The binder covered an exposed strand of the target, a thioesterase domain-containing protein from Kickxellaceae, along with a neighboring helix and nearby loops. The binder, a 67-residue minibinder, paired its second strand with the target's strand and laid its own helix alongside. All structures and outcomes here came from computational prediction, and none was measured in an experiment.

Target sequence: MAITNSTFVDAVNRNYELVNKYLHYGMDVVPRVTWASVDTNEFIAEWLVTSDYISSTGCIDEGCLGTITDNTTAMLIGSLVPGDKSVSTSISVQGVSPIAPQTTVEIWCRMSNRGTKQPHATAVFRDKLDPSRIYAVGTHTKFFKTGLVETQPKM

Starting binder sequence: SRFRIRVEAERQPNGTLNIRMDVEPLDDDDLFFEFVDRIFRLAFFFIRKFSDRIDDLVIDREVRPRP

The two are predicted to dock like this:
């Protein structure tokens, strides 16, 4: 009955596969969630940057990171927040350092708030081998038409 | 349905790009929800495709329902 961290990882990855229909407009990245915590409302996913995502500058463009921010943080929010109709109202990406091809990127997603109609989450893109090296930070705010009710234990 | 779209992109000295997109619903309409998600995806796709030409982009528009 209770959600554990390992069942949370599996649930998020299954939901990712189920919503794969969001791979429109050149978005074909499906990061793999490797760690998650229900207690802290966060997960970590991994993505290997291949040459398919590299711009003429020799590095990934932030438009791609925007789509990844959209999908990964939406998956986190959708796994933790009850409700059936939502829309994105704000998405941002702040580039910090260029990402070269063949870099394994760790995407650390965390909800900033819960219990509101406008949940907010962040995605930190960092190097898997050196997590102190930050590549970018993304943010995502969604709006749920049916109001979010503060979750309380129900017995 | 009416909504307001703001898209900003600004090239940084190190070559990375800062992107912000905001959409504000001006009406309460269920059809708006599906349309807005397409806008975000389309905008990121265009930024990806034209990244080399973007130094400073600002779009701020009110979008109205089609007749």

At the start, binder Ile19, Met21 and Val23 made backbone hydrogen bonds with target Val93, Ile91 and Thr89. The binder's helix presented Phe33, Phe40, Phe44, Ile47 and Arg48. Each variant was made from the running best, initially this design, and compared with it.

D22T/V23Y/D28W/I47K was predicted to bind far worse. Binder Lys47 lay against target Tyr25 instead of Gly63, and Thr22 lacked the aspartate's hydrogen bond to target Ser90. Trp28 reached target Val87 and Phe143, but the whole binder shifted, and no single change could be blamed.

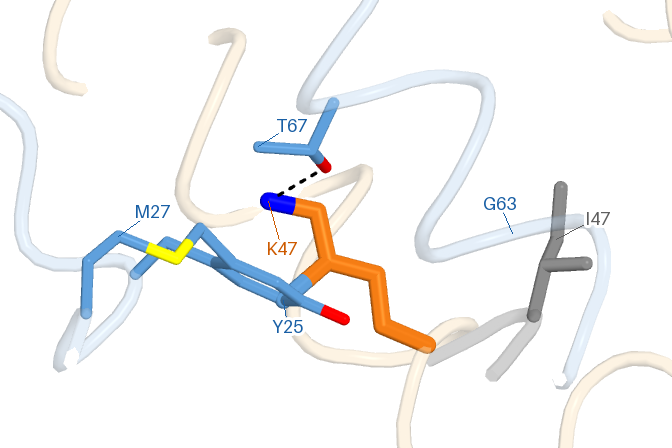
I47K near target Tyr25, Gly63 and Thr67, with the old binder laid onto the new pose, the old side chain gray, the new one orange and target residues blue. The close-ups each come from a single predicted structure, whose polar contacts are dashed; the text counts only contacts that most of the models share.

L17V/R41L/F45Y came out behind in the prediction. Binder Val17 kept the contacts with target Glu62, and Leu41 and Tyr45 both rested on target Tyr25. Binder Thr16 lost its hydrogen bond to the target's Gly95 backbone, but the contacts otherwise explained little.

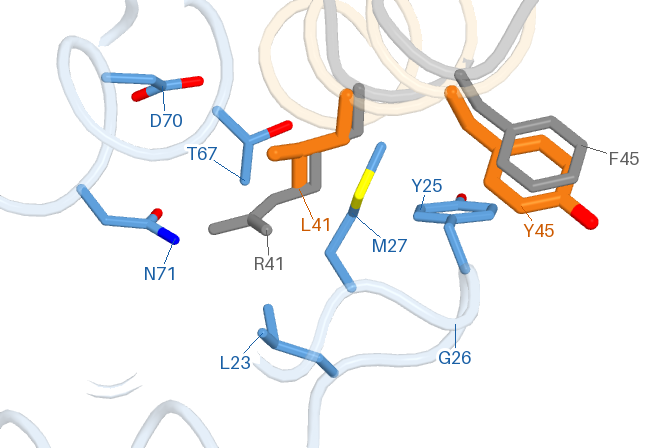
R41L and F45Y near target Leu23, Tyr25, Asp70 and Asn71.

N14V/T16I/F40Y/F44V was computed to be strongly unfavorable. The nonpolar side chains at binder positions 14 and 16 could not keep the hydrogen bonds to the backbone of target Val96 and Gly95, and Val44 no longer reached target Gly66 or Ile91. Tyr40 bonded to the target strand, but the binder moved as a whole.

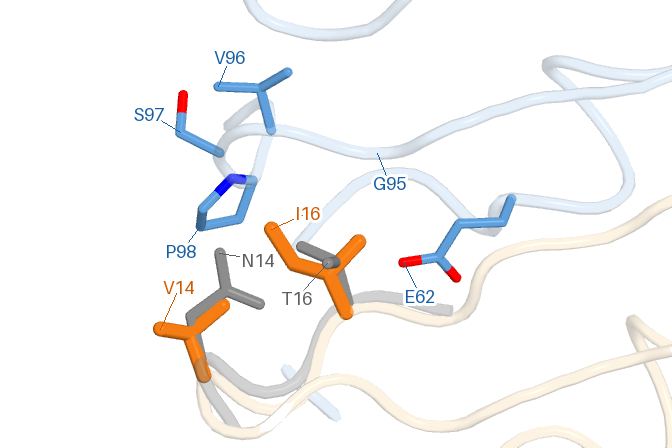
T16I and N14V beside target Glu62 and Gly95 to Pro98, with the old binder laid onto the new pose.

F44A alone was predicted to bind worse. The binder's phenylalanine had covered target Gly63, Gly66 and Ile91, whereas alanine only grazed Gly63 and Thr67. Glycines leave a helix face open for a broad side chain, and a methyl group was probably too small to fill that space.

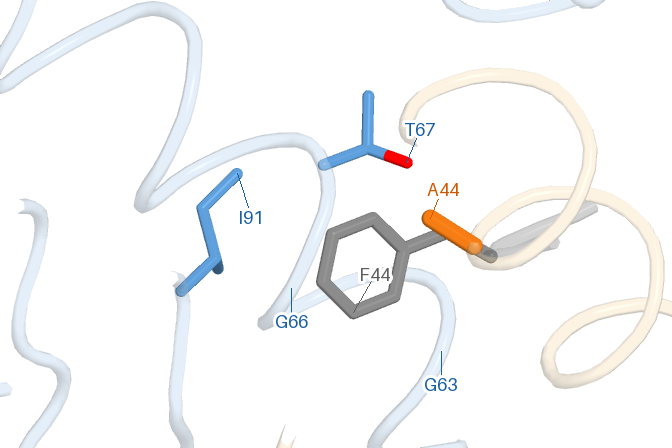
F44A opposite target Gly63, Gly66, Thr67 and Ile91.

F40Y/F44T/F45I/R48L also came out behind in the prediction. Binder Tyr40 again bonded to the target strand, but Thr44 retained only target Gly63, and Leu48 gave up the arginine's hydrogen bond to the backbone of the target's Asp52. The result fitted a need for bulk at position 44, without isolating it.

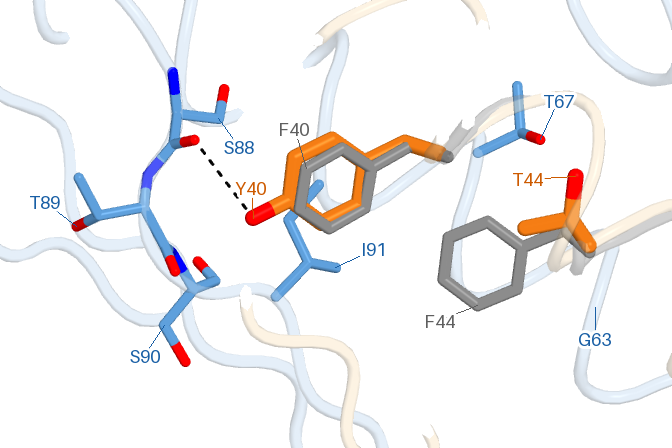
F40Y and F44T near target Gly63, Thr67 and Ser88 to Ile91, with the old binder laid onto the new pose.

For N18K/D37I/R41A/L42V, the computed effect was unfavorable. Binder Lys18 and Ile37 lacked their predecessors' hydrogen bonds to the backbone of target Gly95 and Ser88, respectively. Ala41 and Val42 sat against target Tyr25, which apparently did not make up for the loss.

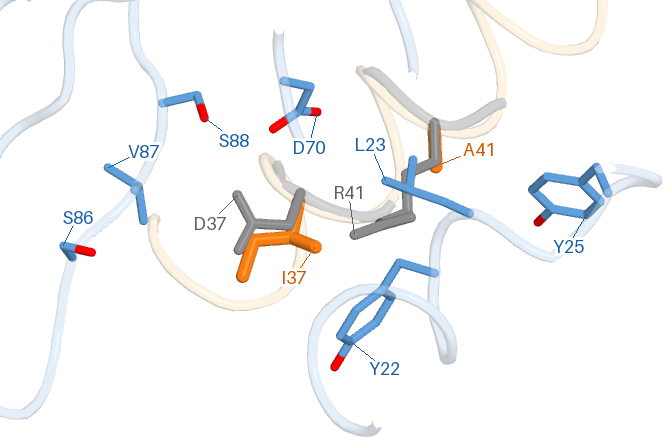
R41A and D37I near target Tyr25, Asp70 and Ser86 to Ser88.

I19V/F33E/R41A left predicted binding about the same. Binder Val19 kept its backbone pairing with target Val93 but no longer touched Glu62. Phe33 had spread over target Lys85, Ser86, Val87, Phe143 and Lys145, while Glu33 met only Ser86, so that broad aromatic contact seemed dispensable.

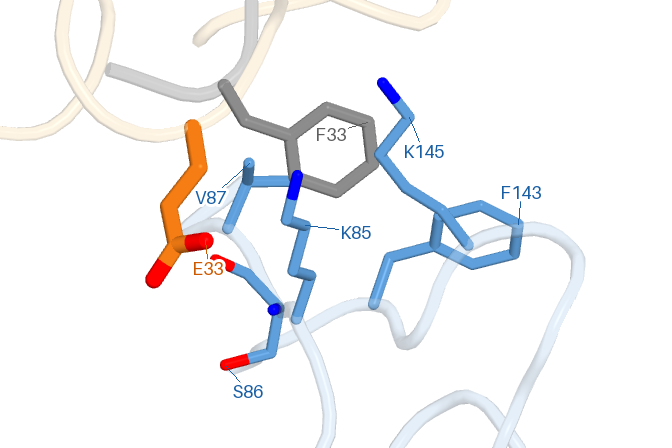
F33E beside target Lys85, Ser86, Val87, Phe143 and Lys145.

F40Y/L42D/R48H was predicted to bind better and became the running best. Binder Tyr40 kept a ring against target Ser88 and Ile91 and added hydrogen bonds to the backbone from Ser88 to Ser90, plausibly satisfying polar groups that phenylalanine could only cover. His48 traded the arginine's bond to target Asp52 for bonds to Tyr25 and Asp61, while Asp42 left the interface. The credit could not be divided, and Tyr40 had already appeared in losing combinations.

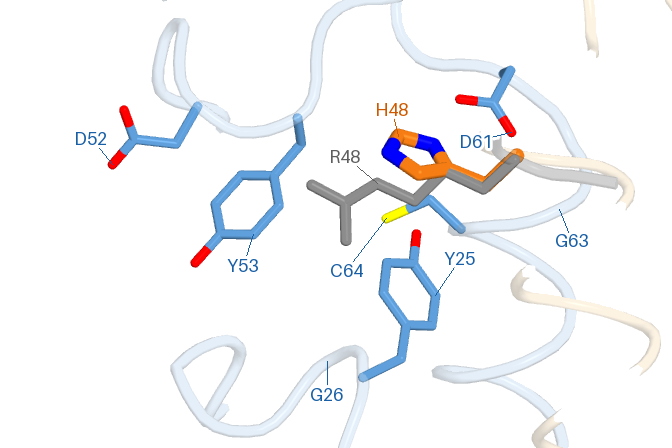
R48H among target Tyr25, Asp52, Tyr53, Asp61 and Gly63.

I19V/V23L/E34R/Y40R came out behind in the prediction. Binder Arg40 formed a salt bridge with target Asp70 but gave up the tyrosine's hydrogen bonds to the strand, possibly a poor exchange. Leu23 added contact with target Ser88, while binder Asn18 lost its bond to target Gly95.

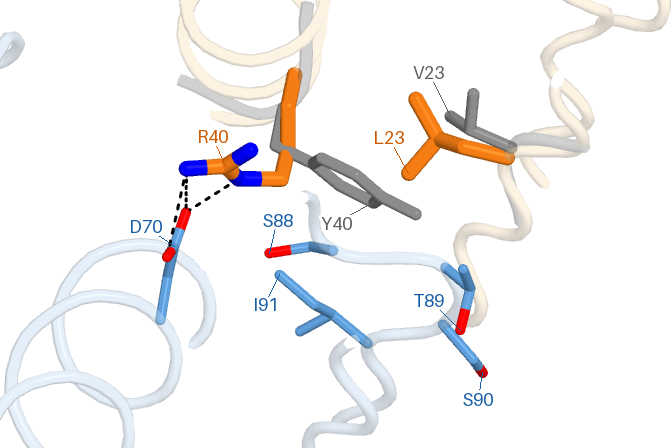
Y40R and V23L near target Asp70 and Ser88 to Ile91.

F44Y/I47Q/D52S was predicted to bind much worse. None of the new side chains held a lasting contact, where the old ones had met target Gly63, Gly66, Ile91 and Ser56. The binder shifted, and its Tyr40 lost the bonds to the target backbone. Making a snug nonpolar patch more polar may have unseated the helix, though no one change was isolated.

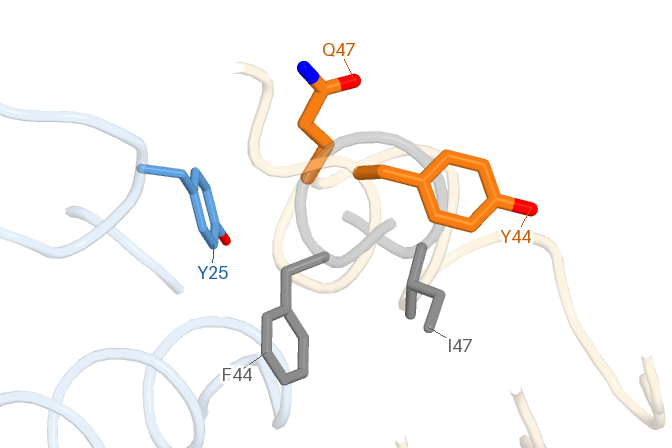
F44Y and I47Q with target Tyr25, the old binder laid onto the new pose.

N18T made no appreciable difference in the prediction. Binder Asn18 had lain against target Gln94 and bonded to the Gly95 backbone, whereas threonine merely brushed Val93 and Gln94. That side-chain bond therefore seemed to matter little by itself.

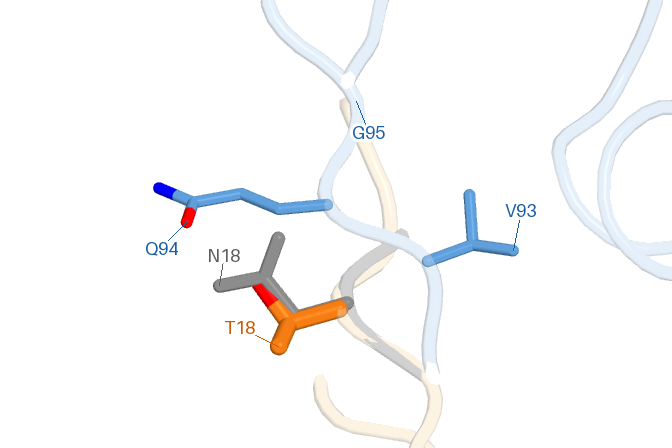
N18T beside target Val93, Gln94 and Gly95.

M21V was computed to be favorable and was carried forward. The backbone bond to target Ile91 remained, binder Ile19 gained contact with target Val93, and binder His48 lost contact with target Gly63. Valine's branched side chain suits a strand and may have steadied the pairing, but the contacts gave no clear explanation.

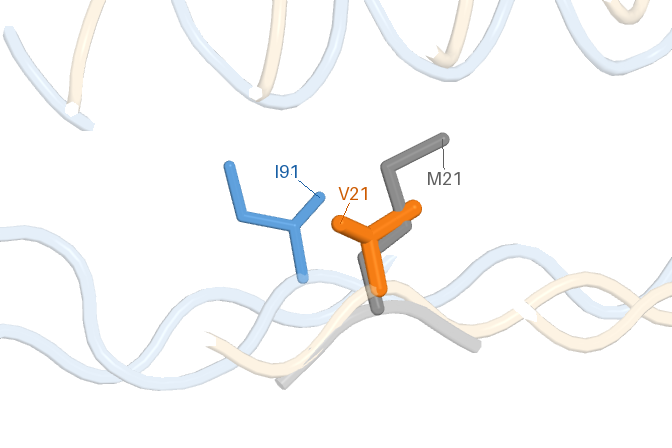
M21V next to target Ile91.

With R20A/L31M/I47T, the design was predicted to bind worse. Binder Ala20 lost the arginine's hydrogen bond to target Ser90 and most of its contact with Ser92, and Thr47 only skimmed target Asp61 and Gly63. Met31 reached target Val87, but the thinner coverage elsewhere may have outweighed that.

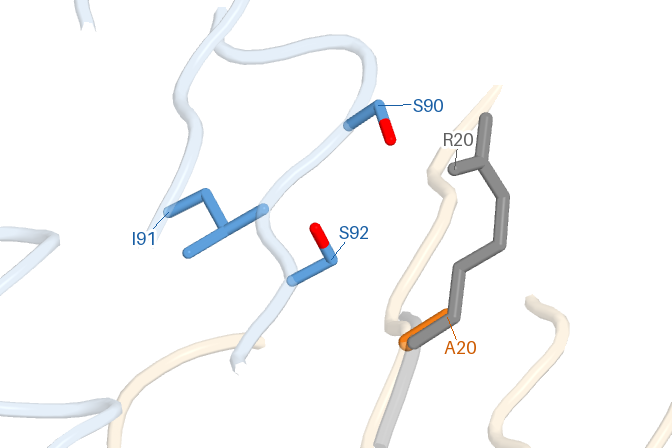
R20A opposite target Ser90, Ile91 and Ser92.

Q12N/T16R/D29I/F33E came out ahead in the prediction and became the running best. Binder Arg16 formed a salt bridge with target Glu62 and a hydrogen bond to the Ile60 backbone, while Asn12 took over the bond to target Gly95 that Thr16 had made. At the other end, Ile29 met target Lys145, Glu33 bonded to the target's Ser86 backbone, and binder Leu31 settled onto target Lys85 to Val87. Either end could have supplied the gain.

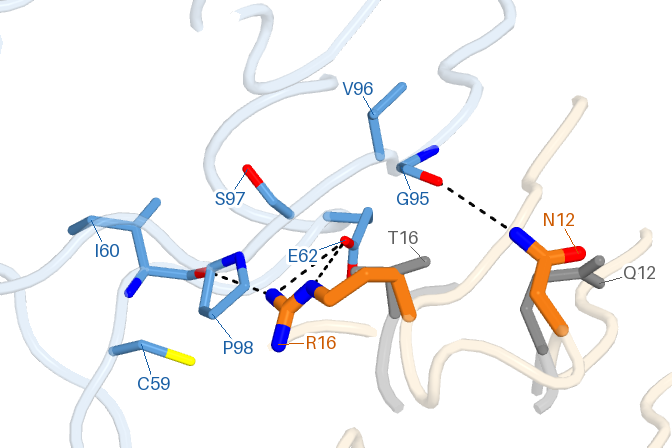
T16R and Q12N near target Ile60, Glu62 and Gly95 to Pro98.

N18Y/V21G/L31Q/Y40N was computed to be unfavorable. Binder Asn40 still touched target Ile91 but lacked the tyrosine's bonds to the strand, and Gln31 left the patch around target Val87. Gly21 kept its backbone bond, although glycine's flexibility may have loosened the binder's strand.

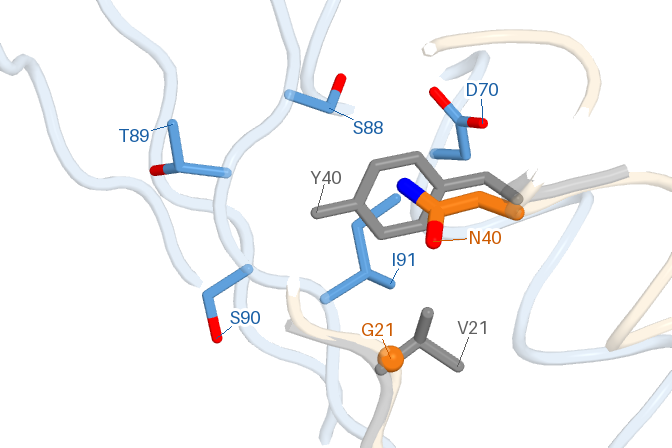
Y40N and V21G near target Asp70 and Ser88 to Ile91.

I29V/L31A/R38Q came out about level in the prediction. Binder Ala31 gave up the leucine's contacts with target Lys85 to Val87, Phe143 and Lys145, Val29 scarcely reached Lys145, and position 38 stayed clear of the target. As with Phe33 earlier, covering this patch appeared optional.

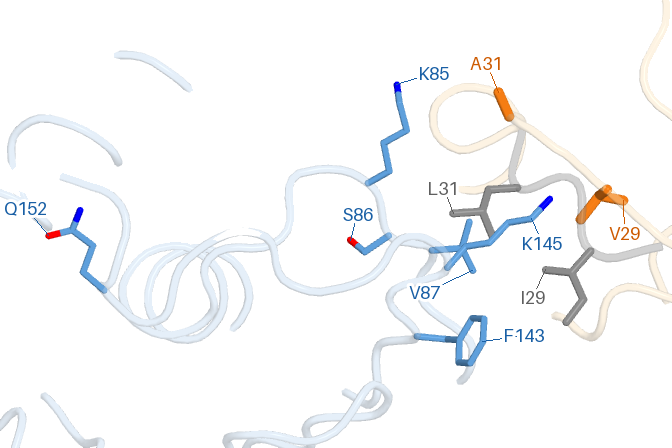
L31A and I29V near target Lys85 to Val87, Phe143 and Lys145.

V21I was computed to be essentially neutral. The backbone bond to target Ile91 persisted, though binder Ile19 lost contact with target Val93. Isoleucine branches next to the backbone as valine does, which supported the idea that strand preference mattered here.

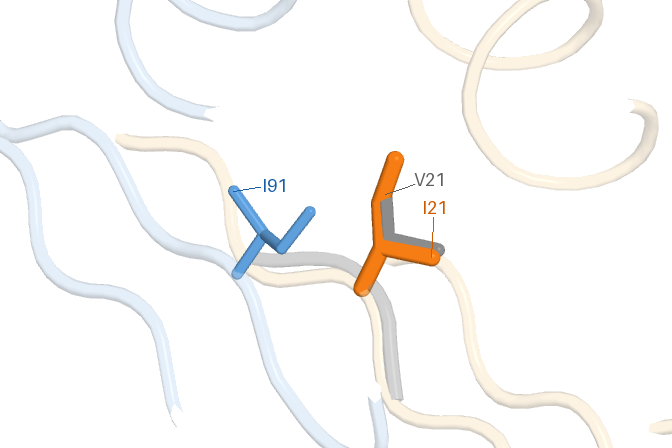
V21I next to target Ile91.

R20S/L31I/F44Y was predicted to bind about as well as the running best. Binder Tyr44 stayed over target Gly63, Gly66 and Ile91, reached Val93 and bonded to the Ile91 backbone. Ser20 largely withdrew from target Ser92, and Ile31 kept part of the leucine's patch. Tyrosine could thus fit at position 44, suggesting that the earlier steep drop depended on the accompanying changes or the background.

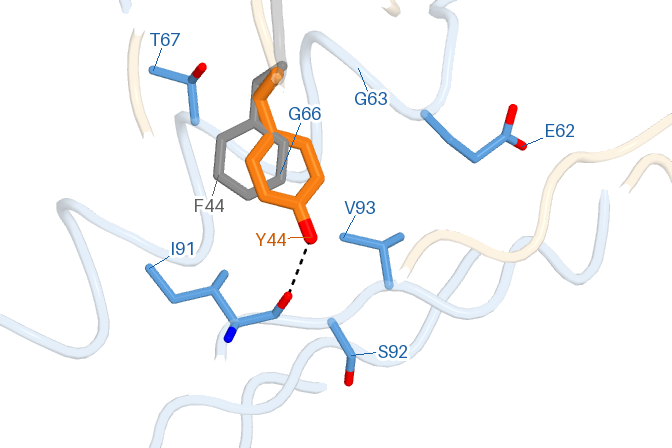
F44Y among target Gly63, Gly66, Thr67, Ile91 and Val93.

R16T/I29D/F32L/V36G produced no clear change in predicted binding. Binder Thr16 lost the salt bridge to target Glu62 but regained its bond to Gly95, and Gly36 left target Val87. Leu32 and binder Asp28 picked up target Lys145 as Asp29 drew back. Arg16 and Ile29 thus seemed replaceable, at least with these accompanying changes.

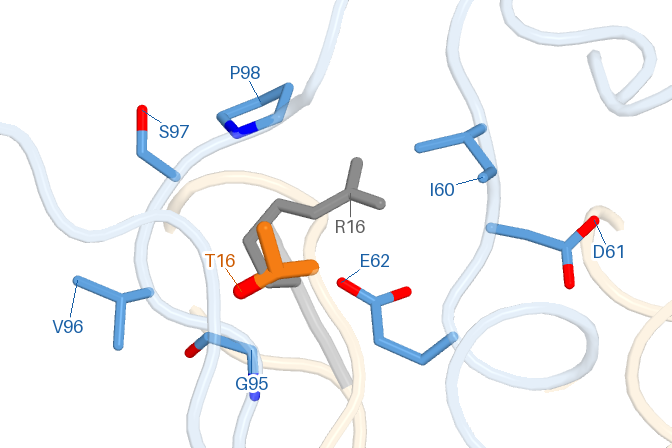
R16T near target Ile60, Glu62 and Gly95 to Pro98.

The best design overall combined F40Y/L42D/R48H, M21V and Q12N/T16R/D29I/F33E. It was predicted to bind far better than the start, with a confidently modelled interface.

Final binder sequence: SRFRIRVEAERNPNGRLNIRVDVEPLDDIDLFEEFVDRIYRDAFFFIHKFSDRIDDLVIDREVRPRP

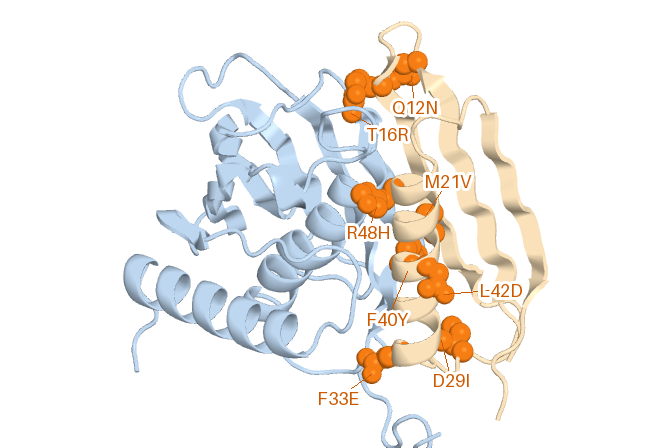
The whole final complex, with the target pale blue, the binder pale orange and side chains that differ from the start as orange spheres.

On this target, the predictions favored a binder strand paired backbone to backbone with target Thr89, Ile91, Val93 and Gly95, with valine or isoleucine at binder position 21. On the binder's helix they favored a large aromatic side chain at 44, over target Gly63, Gly66 and Ile91. With less certainty, since these came in combinations, they favored tyrosine at 40 bonding to the target strand, isoleucine at 47 against target Gly63, and histidine at 48 beside target Asp61. Polar side chains at binder positions 12, 14 and 16 suited the exposed backbone around target Gly95 and Val96, while the region around target Val87 and Lys145 tolerated considerable variation.

The clearest thing to avoid was a small side chain at binder position 44. Replacing Tyr40, putting a polar residue at 47 or glycine at 21, and making both 14 and 16 nonpolar occurred only in variants predicted to bind worse, though always alongside other changes.